The target was a bacterial VOC domain-containing protein, and the starting design was a helical minibinder of 63 residues.

Target sequence: MTDDAVLPHTGAGAPTGSGYGLHHVQLAIPPGSEDECRRFYVGLLGLHEVRKPPALAARGGLWVRGDTLEIHLGVEDDFRPARKAHPGIVVRALDDLAERLGSAGVAVAWDDGFPGFRRFYSCDCVGNRLEFMTPEA

Starting design: MDAFFRRMRDSTDLSPRARELLERAERVRARGRSGAERAEENRLLRAFFRILDDPDAEADLDQ

Predicted starting complex, target first:
């Protein structure tokens, strides 16, 4: 038995026939922030840094992967955090993550405005907005 | 975390209300991390993020 039936799906609906899947999310980061981002995404979130294809490695940045989540952190010279745009990331151990982030001084802003889910907003080390969530039991 | 507050203040065109909420949350965090202070920070940041999602929600946050 796998836990496929427990994977939370926000917005999951009837099949479309096109077989859509999400491969990764790209977030922008400022030049020179890779070590900060490594501490956040690898150190705090527990994701693993993966090697970029050689043709892309010269651009800086980093790719992190874990479970079914993959994030590409791409260097952008004029980096500004988006006010609204952010990934929504499903987390099984949501309370454990919230405690880990909070203990490290990362913003944790619980929000009850999404029926059917528990969630909190947060940000990464460079200010990208993040949403962490899990279905209510 | 101070990078979040700094970068959000410096990099985002915030409404006056959103800026006030962010600055208040930062001041609460600087006072300490008691249960009451965490709850106040959470309330302020929740309101801040709601304004970012829907500027019309600012009228509801005067409560």
């Amino acid at each position: 038995m796998t836990d496929d039936a427990v994977l939370p799906h926000t917005g999951a609906g009837a099949p479309t026939g096109s077989g859509y899947g999400l491969h990764h999310v790209q977030l922008a980061i400022p030049p020179g922030s890779e070590d900060e981002c490594r501490r956040f995404y690898v150190g705090l979130l527990g994701l693993h840094e993966v090697r970029k294809p050689p043709a892309l490695a010269a651009r800086g940045g980093l790719w992190v992967r874990g479970d079914t989540l993959e994030i590409h952190l791409g260097v952008e010279d004029d980096f500004r955090p988006a006010r609204k745009a952010h990934p929504g990331i499903v987390v099984r151990a949501l309370d454990d993550l919230a405690e880990r982030l909070g203990s490290a001084g990362v913003a944790v802003a619980w929000d009850d405005g999404f029926p059917g889910f528990r969630r909190f907003y947060s940000c990464d080390c460079v200010g990208n907005r993040l949403e962490f969530m899990t279905p209510e039991a | 975390m101070d990078a979040f507050f700094r970068r959000m203040r410096d990099s985002t065109d915030l409404s006056p209300r959103a800026r006030e909420l962010l600055e208040r949350a930062e001041r609460v965090r600087a006072r300490g991390r008691s249960g009451a202070e965490r709850a106040e920070e959470n309330r302020l940041l929740r309101a801040f993020f709601r304004i970012l999602d829907d500027p019309d929600a600012e009228a509801d946050l005067d409560q």

All structures and binding effects described here were inferred by computation, and none was observed experimentally.

The binder rested mainly on its first and third helices. At its N-terminal end, Met1 and Phe4 lay against the target's Ala107 and Cys123, while Arg7 formed a salt bridge with the target's Glu36. From helix 2, Arg29 reached the backbone of the target's Gly105. Helix 3 covered the target's surface from Ala109 to Asp112 and continued across Tyr121 and Arg129, combining nonpolar packing with salt bridges.

Each round edited the best design so far, called the parent sequence.

## Round 1: D13S and L45D

The binder's loop residue Asp13 only grazed the target's Arg83, while Leu45, in helix 3, packed against the target's Ala109. With D13S and L45D together, predicted binding got much worse, and the parent sequence was kept.

The variant had no reliable pose. Placing a carboxylate against a small nonpolar side chain probably cost more than trimming a peripheral aspartate, although the edits were not tested separately.

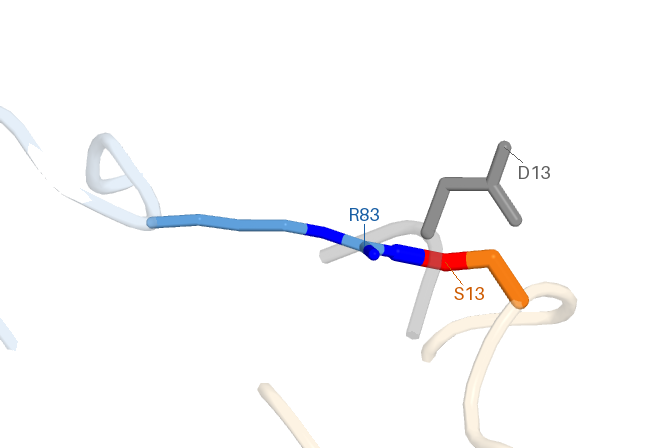
D13S is shown near the target's Arg83, with the old side chain gray, the new one orange and target residues blue. These views use one predicted model apiece and draw its polar contacts as dashes; the text counts only contacts that most of the models share.

## Round 2: A3W

Ala3, in the binder's first helix, made only glancing contact with the target's Cys125. In the model, A3W rendered the binder no more or less sticky, and it was not carried forward.

The tryptophan reached the target's Phe40, Leu44, Val106, Asp124 and Cys125. There was evidently room for a large ring, but the added contacts do not explain why no benefit followed.

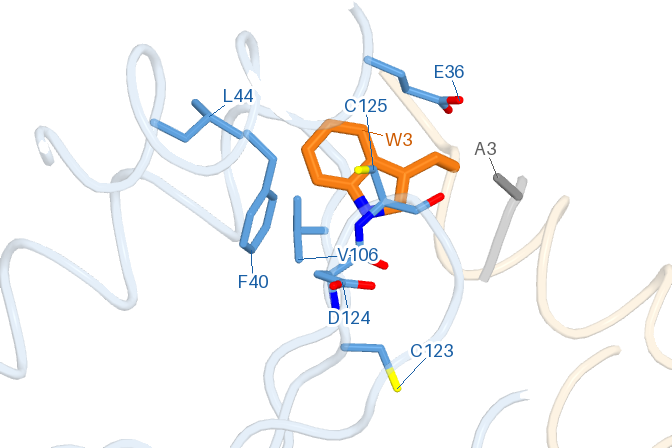
A3W is shown with target residues including Phe40, Leu44, Val106 and Cys125.

## Round 3: R7E

R7E reversed the charge of a helix 1 residue that paired with the target's Glu36 and lay against Val126. Predicted binding after the edit was about the same, so Arg7 stayed.

The glutamate rested on the target's Pro81 instead, and the binder's Asn42 shifted its backbone hydrogen bond from the target's Trp110 to Val108. The Glu36 salt bridge seemed dispensable here, perhaps because a solvent-exposed ion pair gains little over separately hydrated charges.

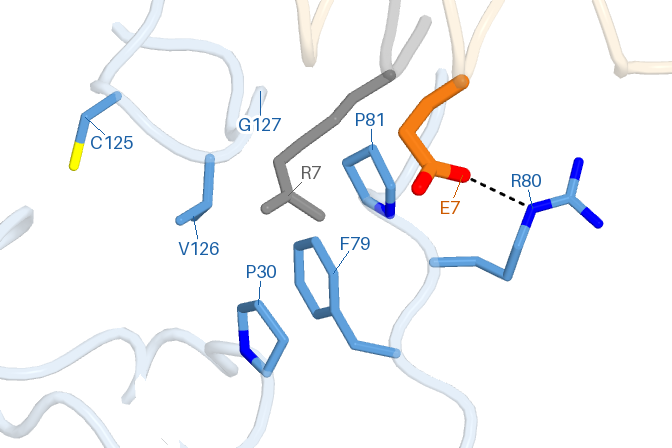
R7E is shown with target residues including Pro81, Cys125 and Val126.

## Round 4: S11T and D13Q

The binder's Ser11, at the end of helix 1, brushed the target's Arg80, and Asp13 brushed Arg83. The variant carrying S11T and D13Q was predicted to be indistinguishable from the parent sequence, and neither edit was kept.

Thr11 packed on the target's Pro81, and the backbone of Gln13 hydrogen-bonded to Arg83. This edge appeared tolerant of modest polar changes, including loss of the charge at position 13.

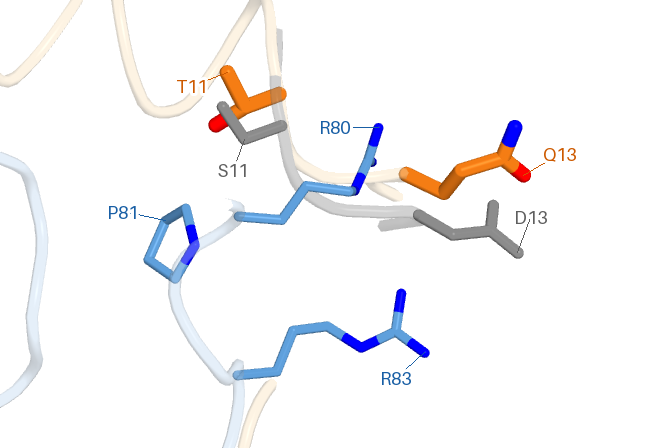
S11T and D13Q are shown beside the target's Arg80, Pro81 and Arg83.

## Round 5: R46Y

Arg46, in the binder's third helix, lay against the target's Asp111 and formed a salt bridge with Asp112. With R46Y, predicted binding got worse, and the arginine was retained.

The complex no longer settled into a dependable pose. A neutral ring was probably a poor substitute for a flexible, positive side chain facing adjacent aspartates.

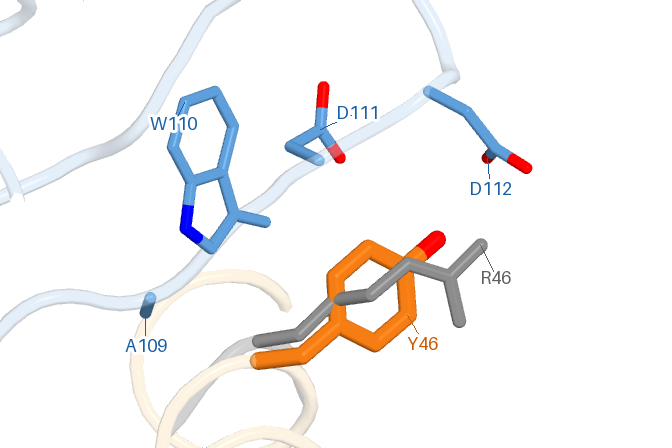
R46Y is shown with the target's Ala109, Trp110, Asp111 and Asp112.

## Round 6: F49Y

The binder's Phe49, also in helix 3, packed against the target's Ala109, Tyr121 and Arg129. Adding a hydroxyl through F49Y left the binder about as sticky as before in the prediction, and the parent sequence stood.

Tyrosine kept the same partners. The ring likely did the useful work, with the hydroxyl accommodated but finding no hydrogen bond to the target.

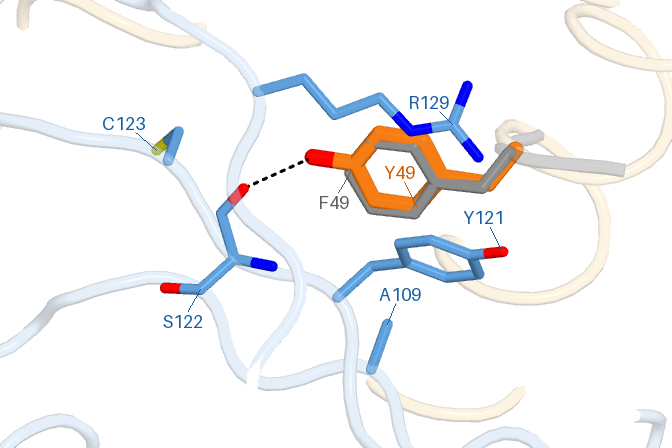
F49Y is shown with target residues including Ala109, Tyr121 and Arg129.

## Round 7: M1L

Met1, at the binder's N-terminus, touched the target's Gly105, Val106, Ala107 and Cys123. Computed binding after M1L was essentially unchanged, and the edit was set aside.

Leucine made no lasting contact with the target. Since that loss carried no apparent cost, the methionine had probably been a loose terminal residue that contributed little despite its many neighbors.

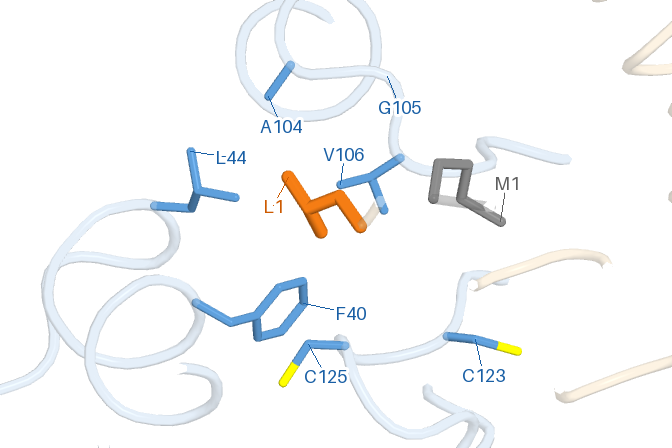
M1L is shown with target residues including Gly105, Val106 and Cys123.

## Round 8: F4H

Phe4, in the binder's first helix, packed on the target's Ala107 and Cys123. The F4H variant was predicted to bind far more tightly, and it became the parent sequence.

Histidine kept that packing, added Val106, and hydrogen-bonded to the target's backbone at Ala107 and Cys123. The binder's Phe5 and Met8 also came against Ala107, with Met8 reaching Cys123 as well. Some contacts were lost, including the bond from the binder's Arg29 to Gly105 and the salt bridge from its Arg50 to Asp111.

The likely explanation was that this patch, despite its nonpolar side chains, offered backbone groups that phenylalanine could only cover. A smaller ring able to donate and accept hydrogen bonds could satisfy them and let the helix settle against the target.

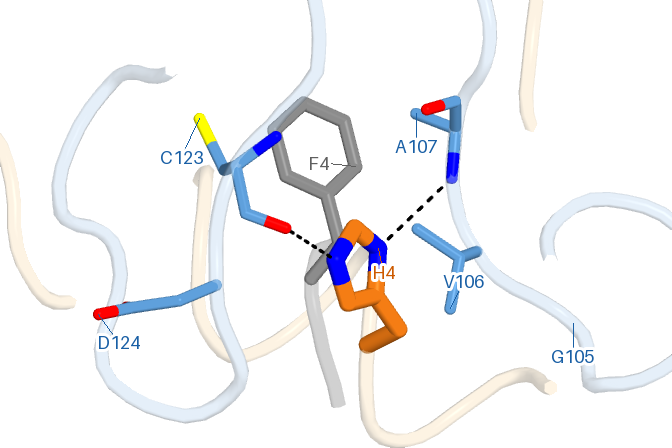
F4H is shown with target residues including Val106, Ala107 and Cys123, with the old binder laid onto the new pose.

## Round 9: R46K and D53M

In the new parent sequence, Arg46 formed salt bridges with the target's Asp111 and Asp112, and Asp53, further along helix 3, paired with the target's Arg129. With R46K and D53M, predicted binding got much worse, and both were dropped.

Lys46 held only Asp112, while Met53 packed on Tyr121 and Arg129 without offering a countercharge. Arginine's broad guanidinium group may span neighboring carboxylates better than lysine's amine, but either edit could have caused the decline.

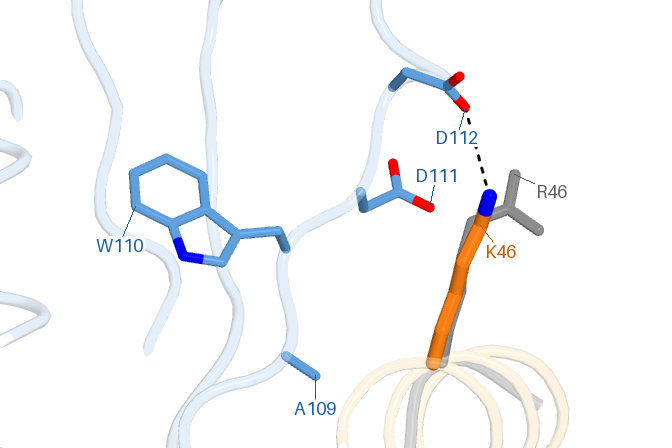
R46K is shown with the target's Ala109, Trp110, Asp111 and Asp112.

## Round 10: F49M

The binder's Phe49 now touched the target's Ser122 and Cys123 as well as Ala109, Tyr121 and Arg129. In the model, F49M rendered the binder far less sticky, so phenylalanine remained.

Methionine retained only Tyr121 and Arg129. Given the earlier tolerance of tyrosine, this suggested that the site needed a broad, flat ring, and that a flexible hydrophobic chain could not cover the same surface.

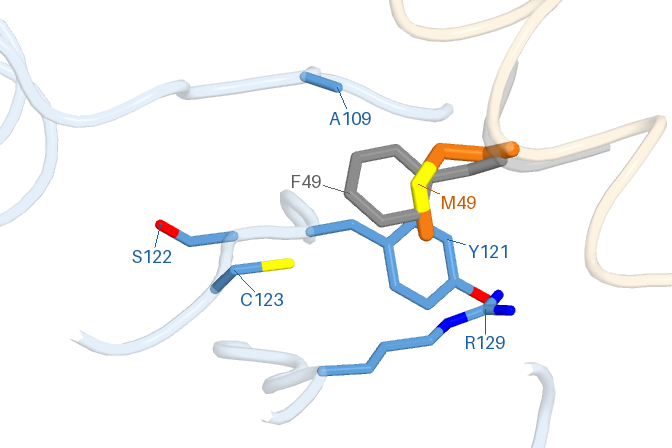
F49M is shown with the target's Ala109, Tyr121, Ser122, Cys123 and Arg129.

## Round 11: R7Y and N42L

The binder's Arg7 contacted the target's Glu36, Val126 and the backbone of Cys125. Asn42, in helix 3, lay against the target's Ala109 and Trp110 and hydrogen-bonded to the Trp110 backbone. Predicted binding after R7Y and N42L was much weaker, and the parent sequence was unchanged.

No trustworthy pose emerged. Position 7 had tolerated glutamate in the starting design, which cast some suspicion on leucine, whose side chain cannot hydrogen-bond. A bulky tyrosine could also have been responsible.

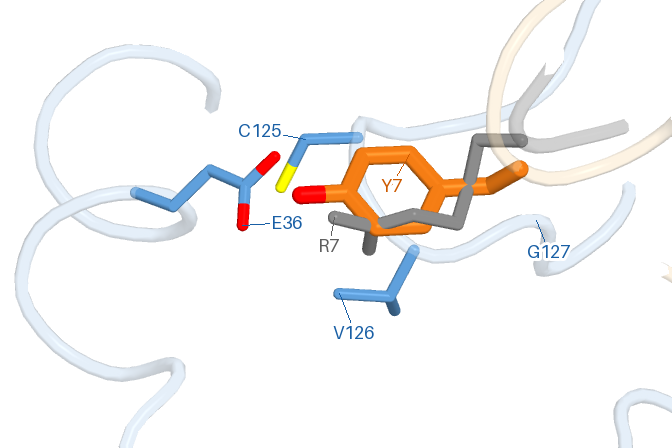
R7Y is shown near the target's Glu36, Cys125, Val126 and Gly127, with the variant laid onto the earlier design's pose.

## Round 12: F5L and T12S

Phe5, in the binder's first helix, packed on the target's Ala107, and the loop residue Thr12 lightly touched the target's Arg80, Pro81 and Arg83. The variant with F5L and T12S was predicted to bind more loosely and was discarded.

Leu5 still met Ala107, and Ser12 stayed peripheral. However, the binder's His4 lost its packing and hydrogen bond to Ala107, and Met8 lost that contact too, while Asp2 moved in. The pair may have unsettled the arrangement around the histidine.

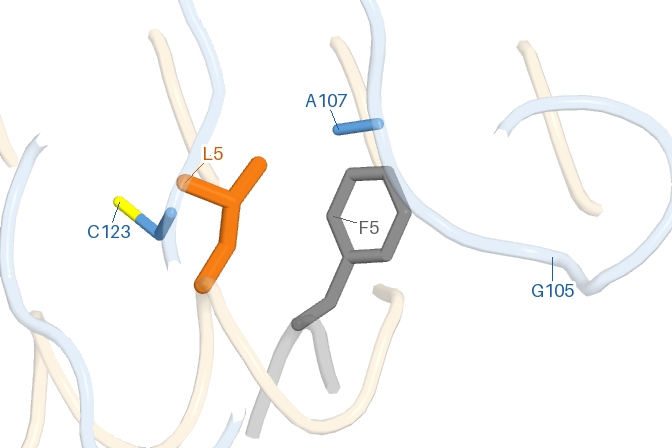
F5L is shown with the target's Gly105, Ala107 and Cys123.

## Round 13: R33K

Arg33, in the loop after the binder's second helix, rested on the target's Gly102. With R33K, predicted binding got worse, and the edit was not kept.

Lysine scarcely reached Gly102, and the binder's Arg29 moved its hydrogen bond from that residue's backbone to Gly105. Since the charge was preserved, arginine's length and flat end group probably mattered here.

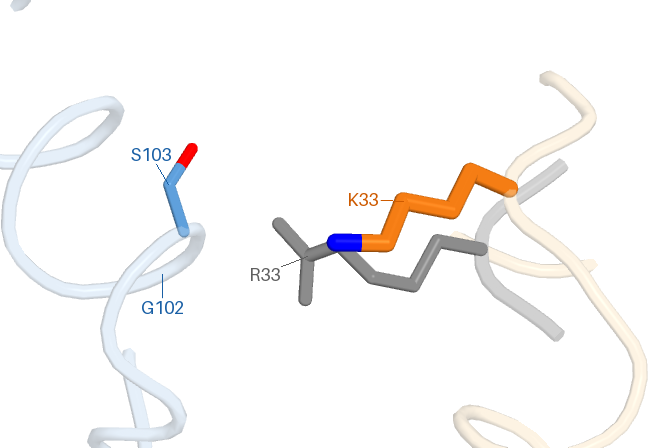
R33K is shown beside the target's Gly102 and Ser103.

## Round 14: F5R and N42Q

F5R replaced the binder's ring against the target's Ala107, while N42Q lengthened the amide bonded to the backbone of the target's Trp110. Together they rendered the binder far less sticky in the prediction, and neither was carried forward.

The variant's placement was too uncertain to assign contacts. Arginine may have suited the nonpolar contact poorly, or glutamine may have overshot its backbone partner. The pairing left these possibilities unresolved.

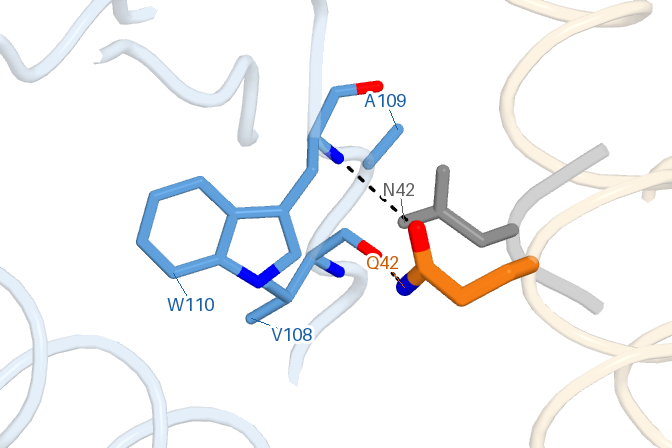
N42Q is shown with the target's Val108, Ala109 and Trp110.

## Round 15: D2N and T12M

The binder's Asp2, near the N-terminus, had no persistent target contact, and Thr12 only skimmed the target's Arg80, Pro81 and Arg83. Predicted binding after D2N and T12M was stronger, and this variant became the parent sequence.

Asn2 hydrogen-bonded to the backbone of the target's Gly105, plausibly because an amide can donate to a carbonyl where a carboxylate cannot. The backbones of the binder's Met12 and Ser11 bonded to the target's Arg80, and Asp13 packed against it. Methionine may therefore have acted by repositioning the loop, though neither edit could be credited alone.

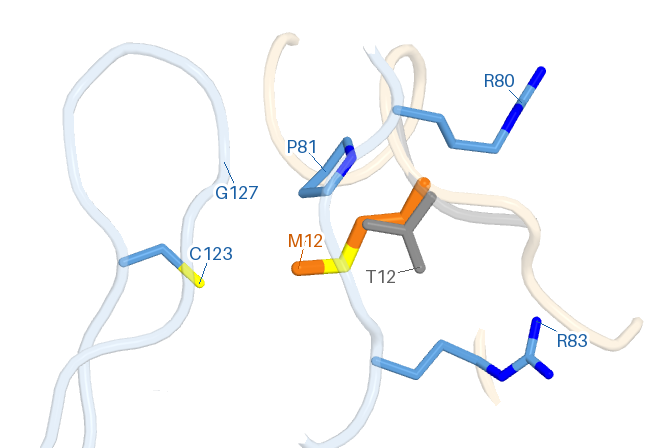
T12M is shown with target residues including Arg80, Pro81 and Arg83.

## Round 16: R29P

Arg29, in the binder's second helix, hydrogen-bonded to the target's backbone at Gly102 and Val106. The R29P variant was predicted to bind far more loosely, so arginine stayed.

Proline made no stable target contact. More distant bonds also disappeared, from the binder's Arg7 to Cys125 and from its Ser11 and Met12 to Arg80. Beyond removing a donor, proline probably distorted the helix and disturbed how the whole binder sat.

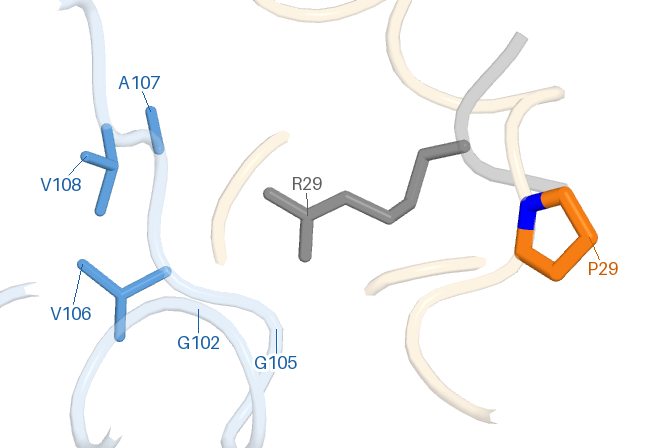
R29P is shown with target residues including Gly102, Gly105 and Val106.

## Round 17: R29S and R33A

R29S and R33A shortened both the binder arginine that bonded to the target's Gly102 and Val106 and the one that rested on Gly102. Predicted binding got worse, and the parent sequence was retained.

Neither small residue held on to the target, and the binder's Met12 lost its bond to Arg80. Reach appeared to matter here. The decline was milder than with R29P, consistent with proline imposing an additional structural cost.

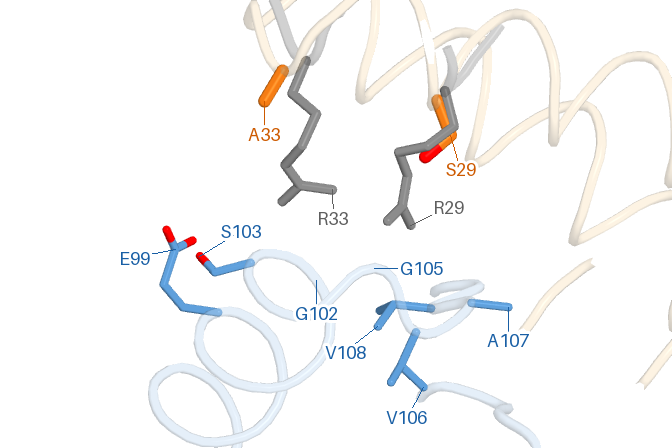
R29S and R33A are shown with target residues including Gly102, Ser103 and Val106.

## The final design

The best design was the one from round 15, carrying D2N, F4H and T12M. It had a confidently modelled interface and was predicted to bind far better than the start.

Final sequence: MNAHFRRMRDSMDLSPRARELLERAERVRARGRSGAERAEENRLLRAFFRILDDPDAEADLDQ

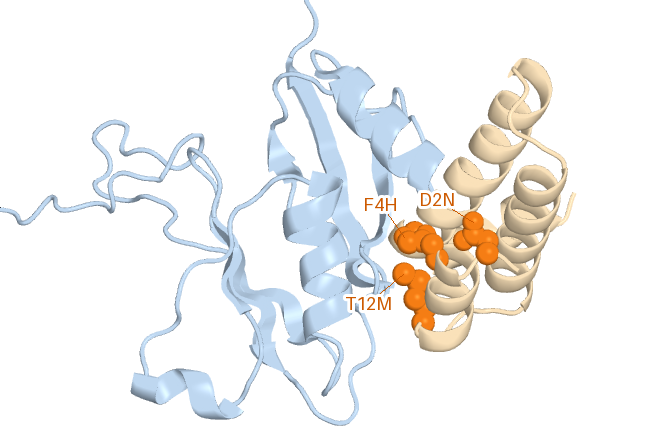
The whole final complex is shown with the target pale blue, the binder pale orange and the side chains that differ from the start as orange spheres.

## What this target wants

The predictions favored hydrogen bonds to the target's exposed backbone, supported by close packing. The clearest case was histidine at binder position 4, bonding to the target's Ala107 and Cys123, with Phe5 and Met8 packed alongside. Asn2 and Met12 were favored as a pair, and long arginines at binder positions 29 and 33 suited the surface around the target's Gly102.

On helix 3, the predictions favored an aromatic ring at position 49, against the target's Ala109 and Tyr121, and arginine at 46, facing Asp111 and Asp112. Keeping the binder's Asn42 at the Trp110 backbone, Leu45 on Ala109 and Asp53 opposite Arg129 also looked prudent, though these were changed only in pairs.

The predictions argued against proline at binder position 29, methionine at 49, tyrosine at 46 and treating lysine as interchangeable with arginine. Less directly, they disfavored charges at the nonpolar contacts made by positions 5 and 45. The edits at positions 1 and 3, and the charge reversal at 7, made little predicted difference, so added contacts alone were a poor guide to a better design.